# Design review of a nanobody against the MPN domain of Shewanella woodyi UPF0758 protein Swoo_4561

Target sequence: ILSDPDLTRDYLMRQLRDRAYEVFAILLLDSQHRVIQFVELFRGTIDSASVYPRDVVSLVLEKKAAAVIVCHNHPSGVAEPSHADRRITERLKCALSTIDVSLLDHMVVGDREIVSFAERGWI

Starting nanobody, numbered sequentially along the chain: EVQLLESGGGEVQPGGSLRLSCAASGFTFSSYSMSWYRQAPGKQREWVSTIDSSGNTNYAESVKGRFTISRDNAKNTLYLQMSSLRAEDTAVYYCAKFTLGLTDYELVFNYEFYWGQGTLVTVKP

Co-folded model of the target and the binder:
Amino acid sequence: ILSDPDLTRDYLMRQLRDRAYEVFAILLLDSQHRVIQFVELFRGTIDSASVYPRDVVSLVLEKKAAAVIVCHNHPSGVAEPSHADRRITERLKCALSTIDVSLLDHMVVGDREIVSFAERGWI
Amino acid sequence: EVQLLESGGGEVQPGGSLRLSCAASGFTFSSYSMSWYRQAPGKQREWVSTIDSSGNTNYAESVKGRFTISRDNAKNTLYLQMSSLRAEDTAVYYCAKFTLGLTDYELVFNYEFYWGQGTLVTVKP
């Protein structure tokens, strides 16, 4: 069975593109990287967006996820990650590694493109 | 079978230029993001630059303004034009294909990550 990066793009675009505000969400994955659940964690303006690692860890433990992908949209349509996006990603990676859960990627959804932290070598 | 073959490395003096090439086969080249990575002696492999299927480019801060990534989809070739080279640019440079794919009926994510053999760039003192 072949995976397809176009399906990744289409899935995330369906979930996040048509939002009027920034949404930070998490894909909870099992040990075979199958999606357990897509969960929206936070809604807010770009300047007020905040994700607390303890909330992510609690959710991961509750749902028994083995790995996660985090994602969010930029309502502007521009997918380039901000400095804040990079900082929260590092914090989440550290927190999840403590409980042996992999942060596989952070994906930023714009109007026409998605940026992958893993592709950039930032994870 | 995915194959990536880098070429164009060599020795150069500081301030010099080199153009790296990567011949790609075994996949539909025009459909995928392509990247350059490098690994200096004793250091971890680090990302240098990416060009996506639409031609959009991004660069590591350490190479912005000096390196230009490009692709020729008709020739299945990825390029890295390096200029204003410095001693810290000395490394083995790798062409890479990386994607995170999803299956269509079980929603399973899989990494697809392939490296070439690398080409050595040495910037002499």

All structures and binding outcomes here were computed predictions, not measurements.

1. The first step changed Gly101 to His in the binder's CDR3 loop, where the glycine had grazed target Ser3, Asp4, Pro5 and Thr8. This binder was predicted to bind more weakly than the starting design, which remained the baseline. No reliable pose emerged, but there may have been little room for a side chain.

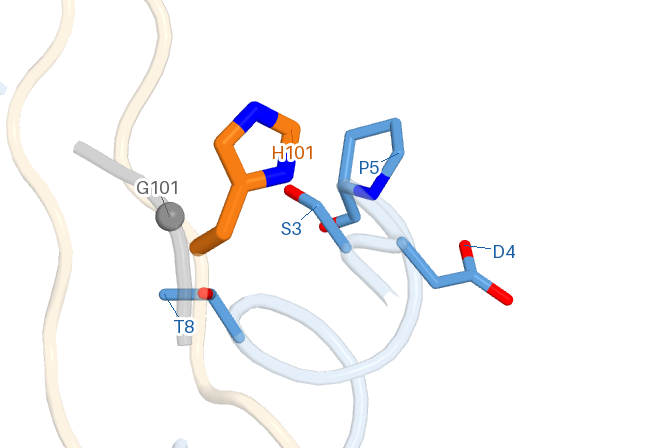
Gly101 to His beside target Ser3, Asp4, Pro5 and Thr8, with the old residue gray, the new orange and the target's residues blue. The close-ups each come from a single predicted structure, whose polar contacts are dashed; the text counts only contacts that most of the models share.

2. Leu107 to Ile altered a CDR3 residue that lay against target Tyr11 and Val35 and formed a backbone-to-backbone hydrogen bond with Val35. The replacement sharply lowered predicted affinity. Its contacts were uncertain; branching nearer the main chain may have disturbed that pairing or the packing around it.

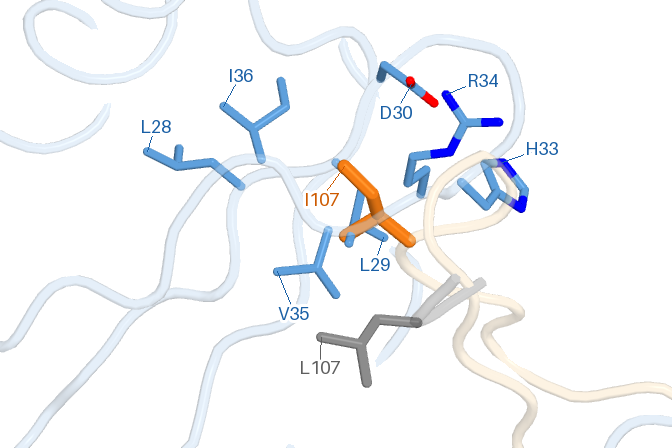
Leu107 to Ile, overlaid on the earlier pose near target His33, Arg34 and Val35.

3. Phe98 to Leu replaced a CDR3 ring that rested on Ala118 and Glu119 in a target helix. Of baseline and variant, the better predicted binder was the baseline. The variant could not be placed reliably, though leucine probably covered the helix less well.

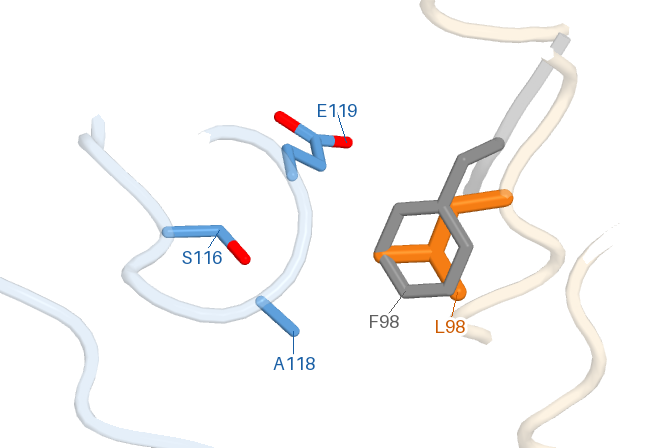
Phe98 to Leu, with target Ser116, Ala118 and Glu119.

4. This step combined Gly101 to Tyr, Thr103 to Met and Glu106 to Lys in CDR3. The glycine had skirted the target's N-terminal segment, the threonine had touched its Ile1 and Ser3, and the glutamate had formed a salt bridge with its Arg34. Together they destabilized the modelled complex and left no dependable pose. Crowding at 101 and repulsion between lysine and arginine were both plausible, but neither was isolated.

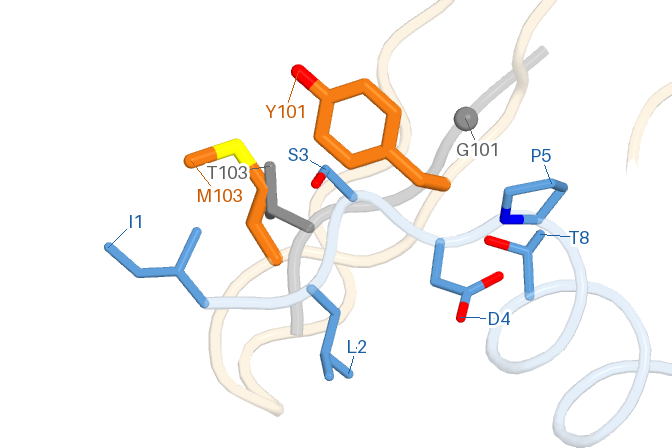
Gly101 to Tyr and Thr103 to Met, with target Ile1 through Pro5 and Thr8.

5. Leu107 to Gly removed the binder side chain that met target Tyr11 and Val35. This binder was expected to bind far more weakly than the baseline. Its pose was unresolved, but glycine presumably gave up hydrophobic packing and loosened the backbone paired with Val35.

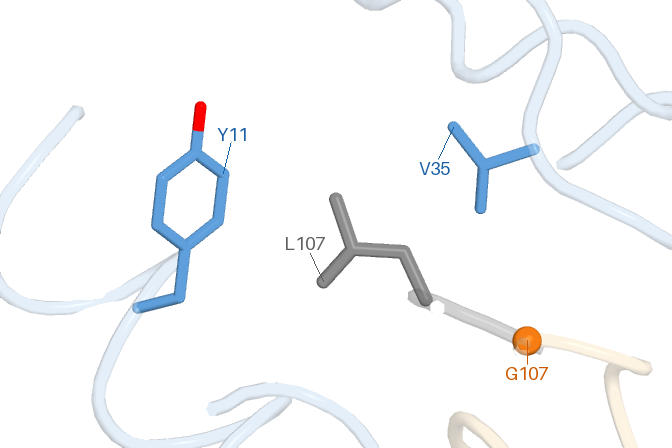
Leu107 to Gly, with target Tyr11 and Val35.

6. Asn58 to Thr in CDR2 came with Phe109 to Asn in CDR3. Asn58 had only brushed target Glu80 and Arg120, whereas Phe109 sat among target Thr8, Leu27, Leu29, Val35 and Ile69, its backbone bonded to that of His33. The pair greatly reduced predicted affinity, and no trustworthy pose was found. A polar amide on that hydrophobic patch was the likelier cause, although the effects were not separated.

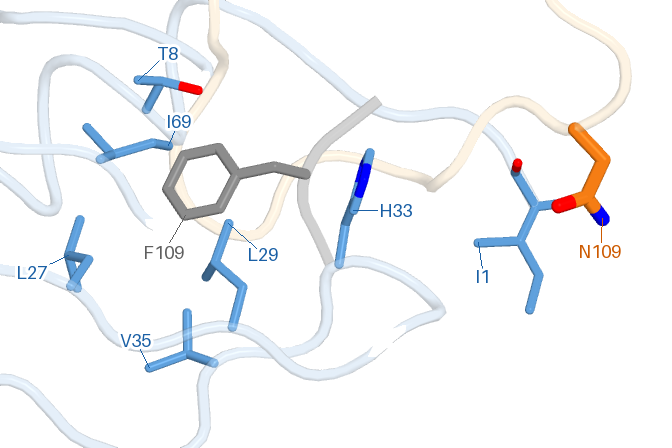
Phe109 to Asn, overlaid on the earlier pose among target Leu27, Leu29, Val35 and Ile69.

7. Asn56 to Leu in CDR2 accompanied Phe98 to Pro. The asparagine had lightly touched target Glu113, and the ring had covered target Ala118 and Glu119. Of the two designs, the baseline was by far the better predicted binder. The variant's placement was uncertain. Proline may have both lost the ring's packing and bent the base of CDR3, though Leu56 could have contributed.

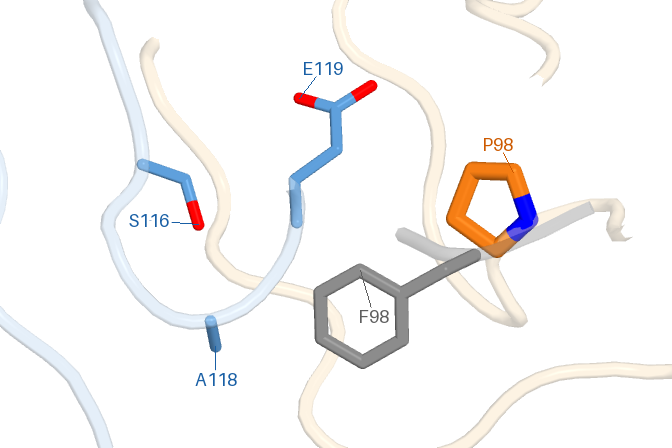
Phe98 to Pro, overlaid on the earlier pose near target Ser116, Ala118 and Glu119.

8. Gly101 to Pro revisited the binder position beside target Ser3, Asp4, Pro5 and Thr8. It severely destabilized the predicted complex, with no reliable pose. Every variant with a larger residue here had lost ground, suggesting that the loop needed glycine's small size or backbone freedom.

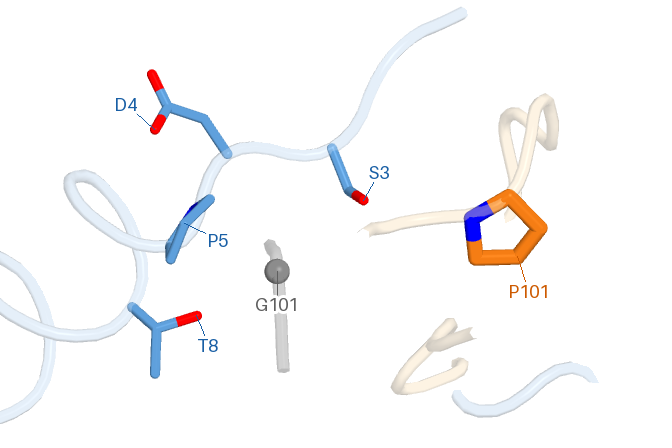
Gly101 to Pro, overlaid on the earlier pose beside target Ser3, Asp4, Pro5 and Thr8.

9. Glu106 to Asp, Phe109 to Trp and Tyr111 to Glu were evaluated together in CDR3. The old residues had, respectively, paired with target Arg34, covered the hydrophobic patch, and leaned on target Leu104 while hydrogen bonding to its backbone. This binder was predicted to bind more weakly than the baseline. Without a dependable pose, the shorter acid, the bulkier ring and the lost tyrosine all remained possible causes.

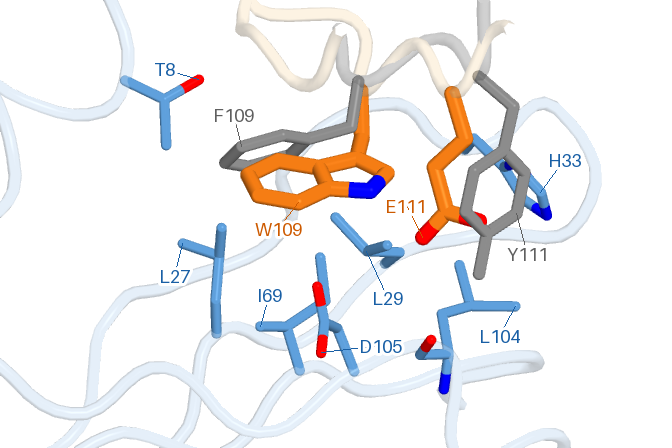
Phe109 to Trp and Tyr111 to Glu, with target Leu27, Leu29, Ile69, Leu104 and Asp105.

10. Phe109 to Leu changed only the binder residue seated on target Thr8, Leu27, Leu29, Val35 and Ile69. Relative to the baseline, computed affinity fell steeply. The new contacts could not be established, but hydrophobicity alone seemed insufficient. Alongside the Asn and Trp variants, this pointed to a preference for phenylalanine's size and shape.

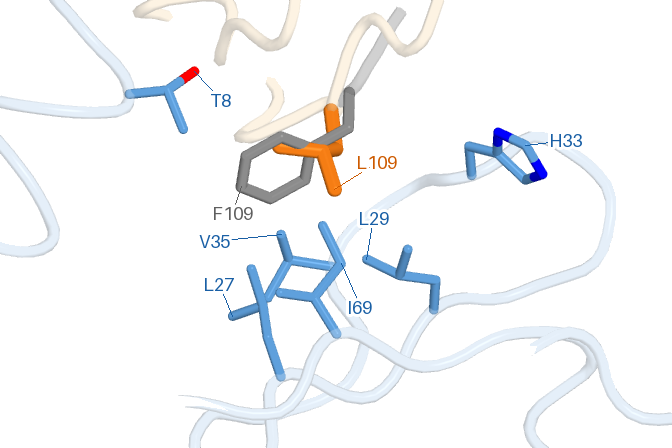
Phe109 to Leu, with target Thr8, Leu27, Leu29, His33, Val35 and Ile69.

11. Ser33 to Asn lengthened a CDR1 residue that had scarcely reached target Glu119. Of the two designs, the variant was by far the better predicted binder, and it became the baseline. Asn33 lay against Glu119 and hydrogen bonded to it, while binder Leu107 lost contact with target Tyr11. The longer amide probably spanned a gap that serine's hydroxyl could not.

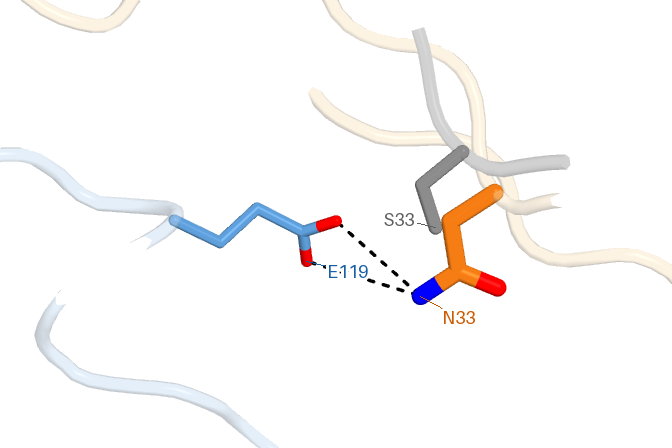
Ser33 to Asn, with target Glu119.

12. Ser35 to Ala removed a hydroxyl from another CDR1 residue in marginal contact with target Glu119. It strongly destabilized the modelled complex, so serine stayed. No reliable pose resulted, and the faint original contact did not explain so large a loss. The hydroxyl may have supported the binder's local structure.

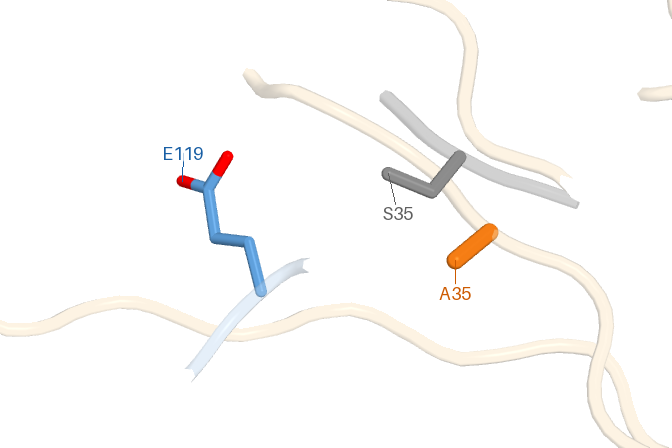
Ser35 to Ala, with target Glu119.

13. Tyr105 to Glu and Tyr111 to Lys were paired in CDR3. Tyr105 had no persistent target contact, and Tyr111, in this baseline, rested on target Ala118. This binder was predicted to bind much more strongly, and both replacements were carried forward. Lys111 hydrogen bonded to the backbone of target Leu104, while binder Trp47 gained contact with target Trp122 and binder Leu100 with target Asp105. A flexible amine suits a backbone carbonyl and may have helped, but an indirect contribution from Glu105 could not be excluded.

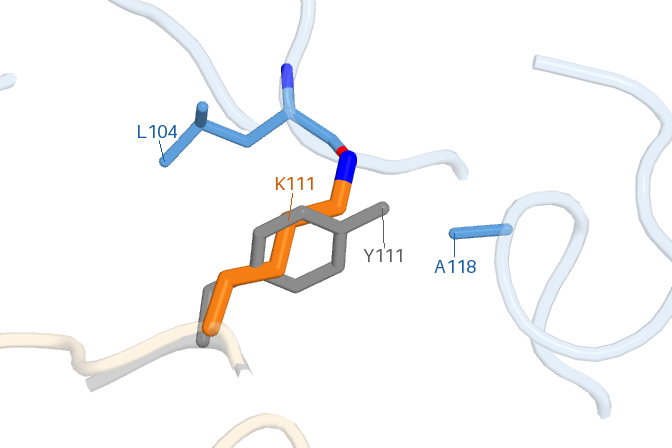
Tyr111 to Lys, with target Leu104 and Ala118.

14. Leu102 to Ala shortened a CDR3 residue that lay along target Leu7, Thr8 and Tyr11, its backbone hydrogen bonded to Asp4 and Thr8. The replacement lowered predicted affinity and was dropped. Ala102 kept those bonds and the Leu7 contact but no longer packed against Thr8 or Tyr11. Elsewhere, binder Leu100 reached target Ile69, binder Leu107 regained target Tyr11, and binder Phe109 added a backbone hydrogen bond to target His33. These apparently did not make up for leucine's coverage of the helix.

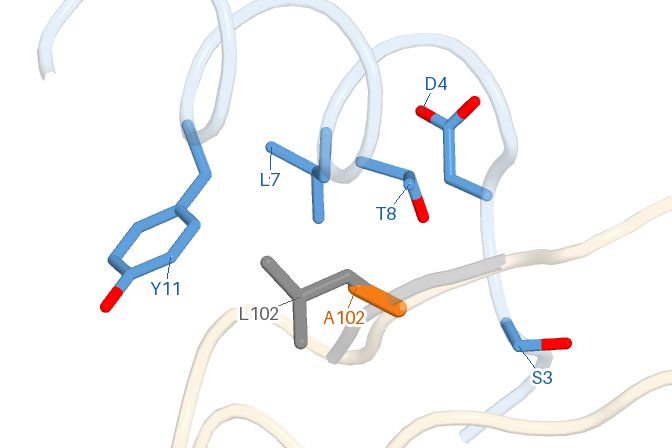
Leu102 to Ala, with target Asp4, Leu7, Thr8 and Tyr11.

15. Tyr32 to His in CDR1 joined Phe98 to Tyr and Thr103 to Asn in CDR3. On the target, Tyr32 had contacted Pro5, Phe98 had covered Ala118 and Glu119, and Thr103 had met Ser3. The better predicted binder was the variant, which became the baseline. Tyr98 kept the ring's packing and added a hydrogen bond to target Asp105, Asn103 touched target Leu2 as well as Ser3, and His32 only grazed Pro5. Binder Leu100 traded target Asp105 for Ile69, and binder Phe113 reached target Ala118. The new hydroxyl was a plausible contributor, but none of these replacements was tested alone.

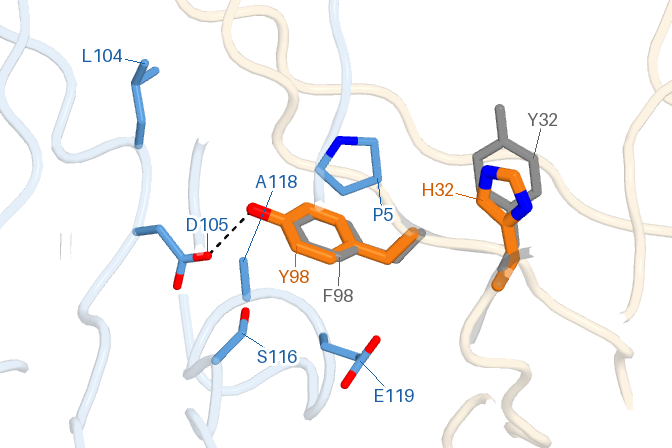
Phe98 to Tyr and Tyr32 to His, with target Pro5, Asp105, Ala118 and Glu119.

The best design overall carried His32, Asn33, Tyr98, Asn103, Glu105 and Lys111. Its interface was modelled with confidence, and it was predicted to bind far more strongly than the start.

Final sequence: EVQLLESGGGEVQPGGSLRLSCAASGFTFSSHNMSWYRQAPGKQREWVSTIDSSGNTNYAESVKGRFTISRDNAKNTLYLQMSSLRAEDTAVYYCAKYTLGLNDEELVFNKEFYWGQGTLVTVKP

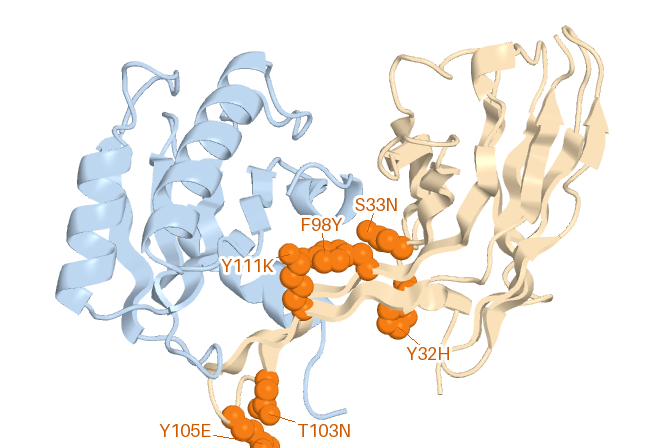
The whole final complex, with the target pale blue, the binder pale orange and side chains that differ from the start as orange spheres.

The predictions favored a binder whose CDR3 kept closely fitted hydrophobic residues: Phe109 on the target patch around Leu27, Leu29 and Ile69, Leu107 against target Val35, and Leu102 along the target's N-terminal helix. Each was also held by backbone hydrogen bonding. Around them, the predictions favored hydrogen bond donors, most clearly Asn33 facing target Glu119. Tyr98 facing target Asp105 and Lys111 facing the backbone of target Leu104 fitted that pattern, though each arrived with other replacements. They also favored keeping binder Gly101 and Ser35, and went against removing the ring at 98, shortening Leu102, or reshaping Leu107 or Phe109, even conservatively.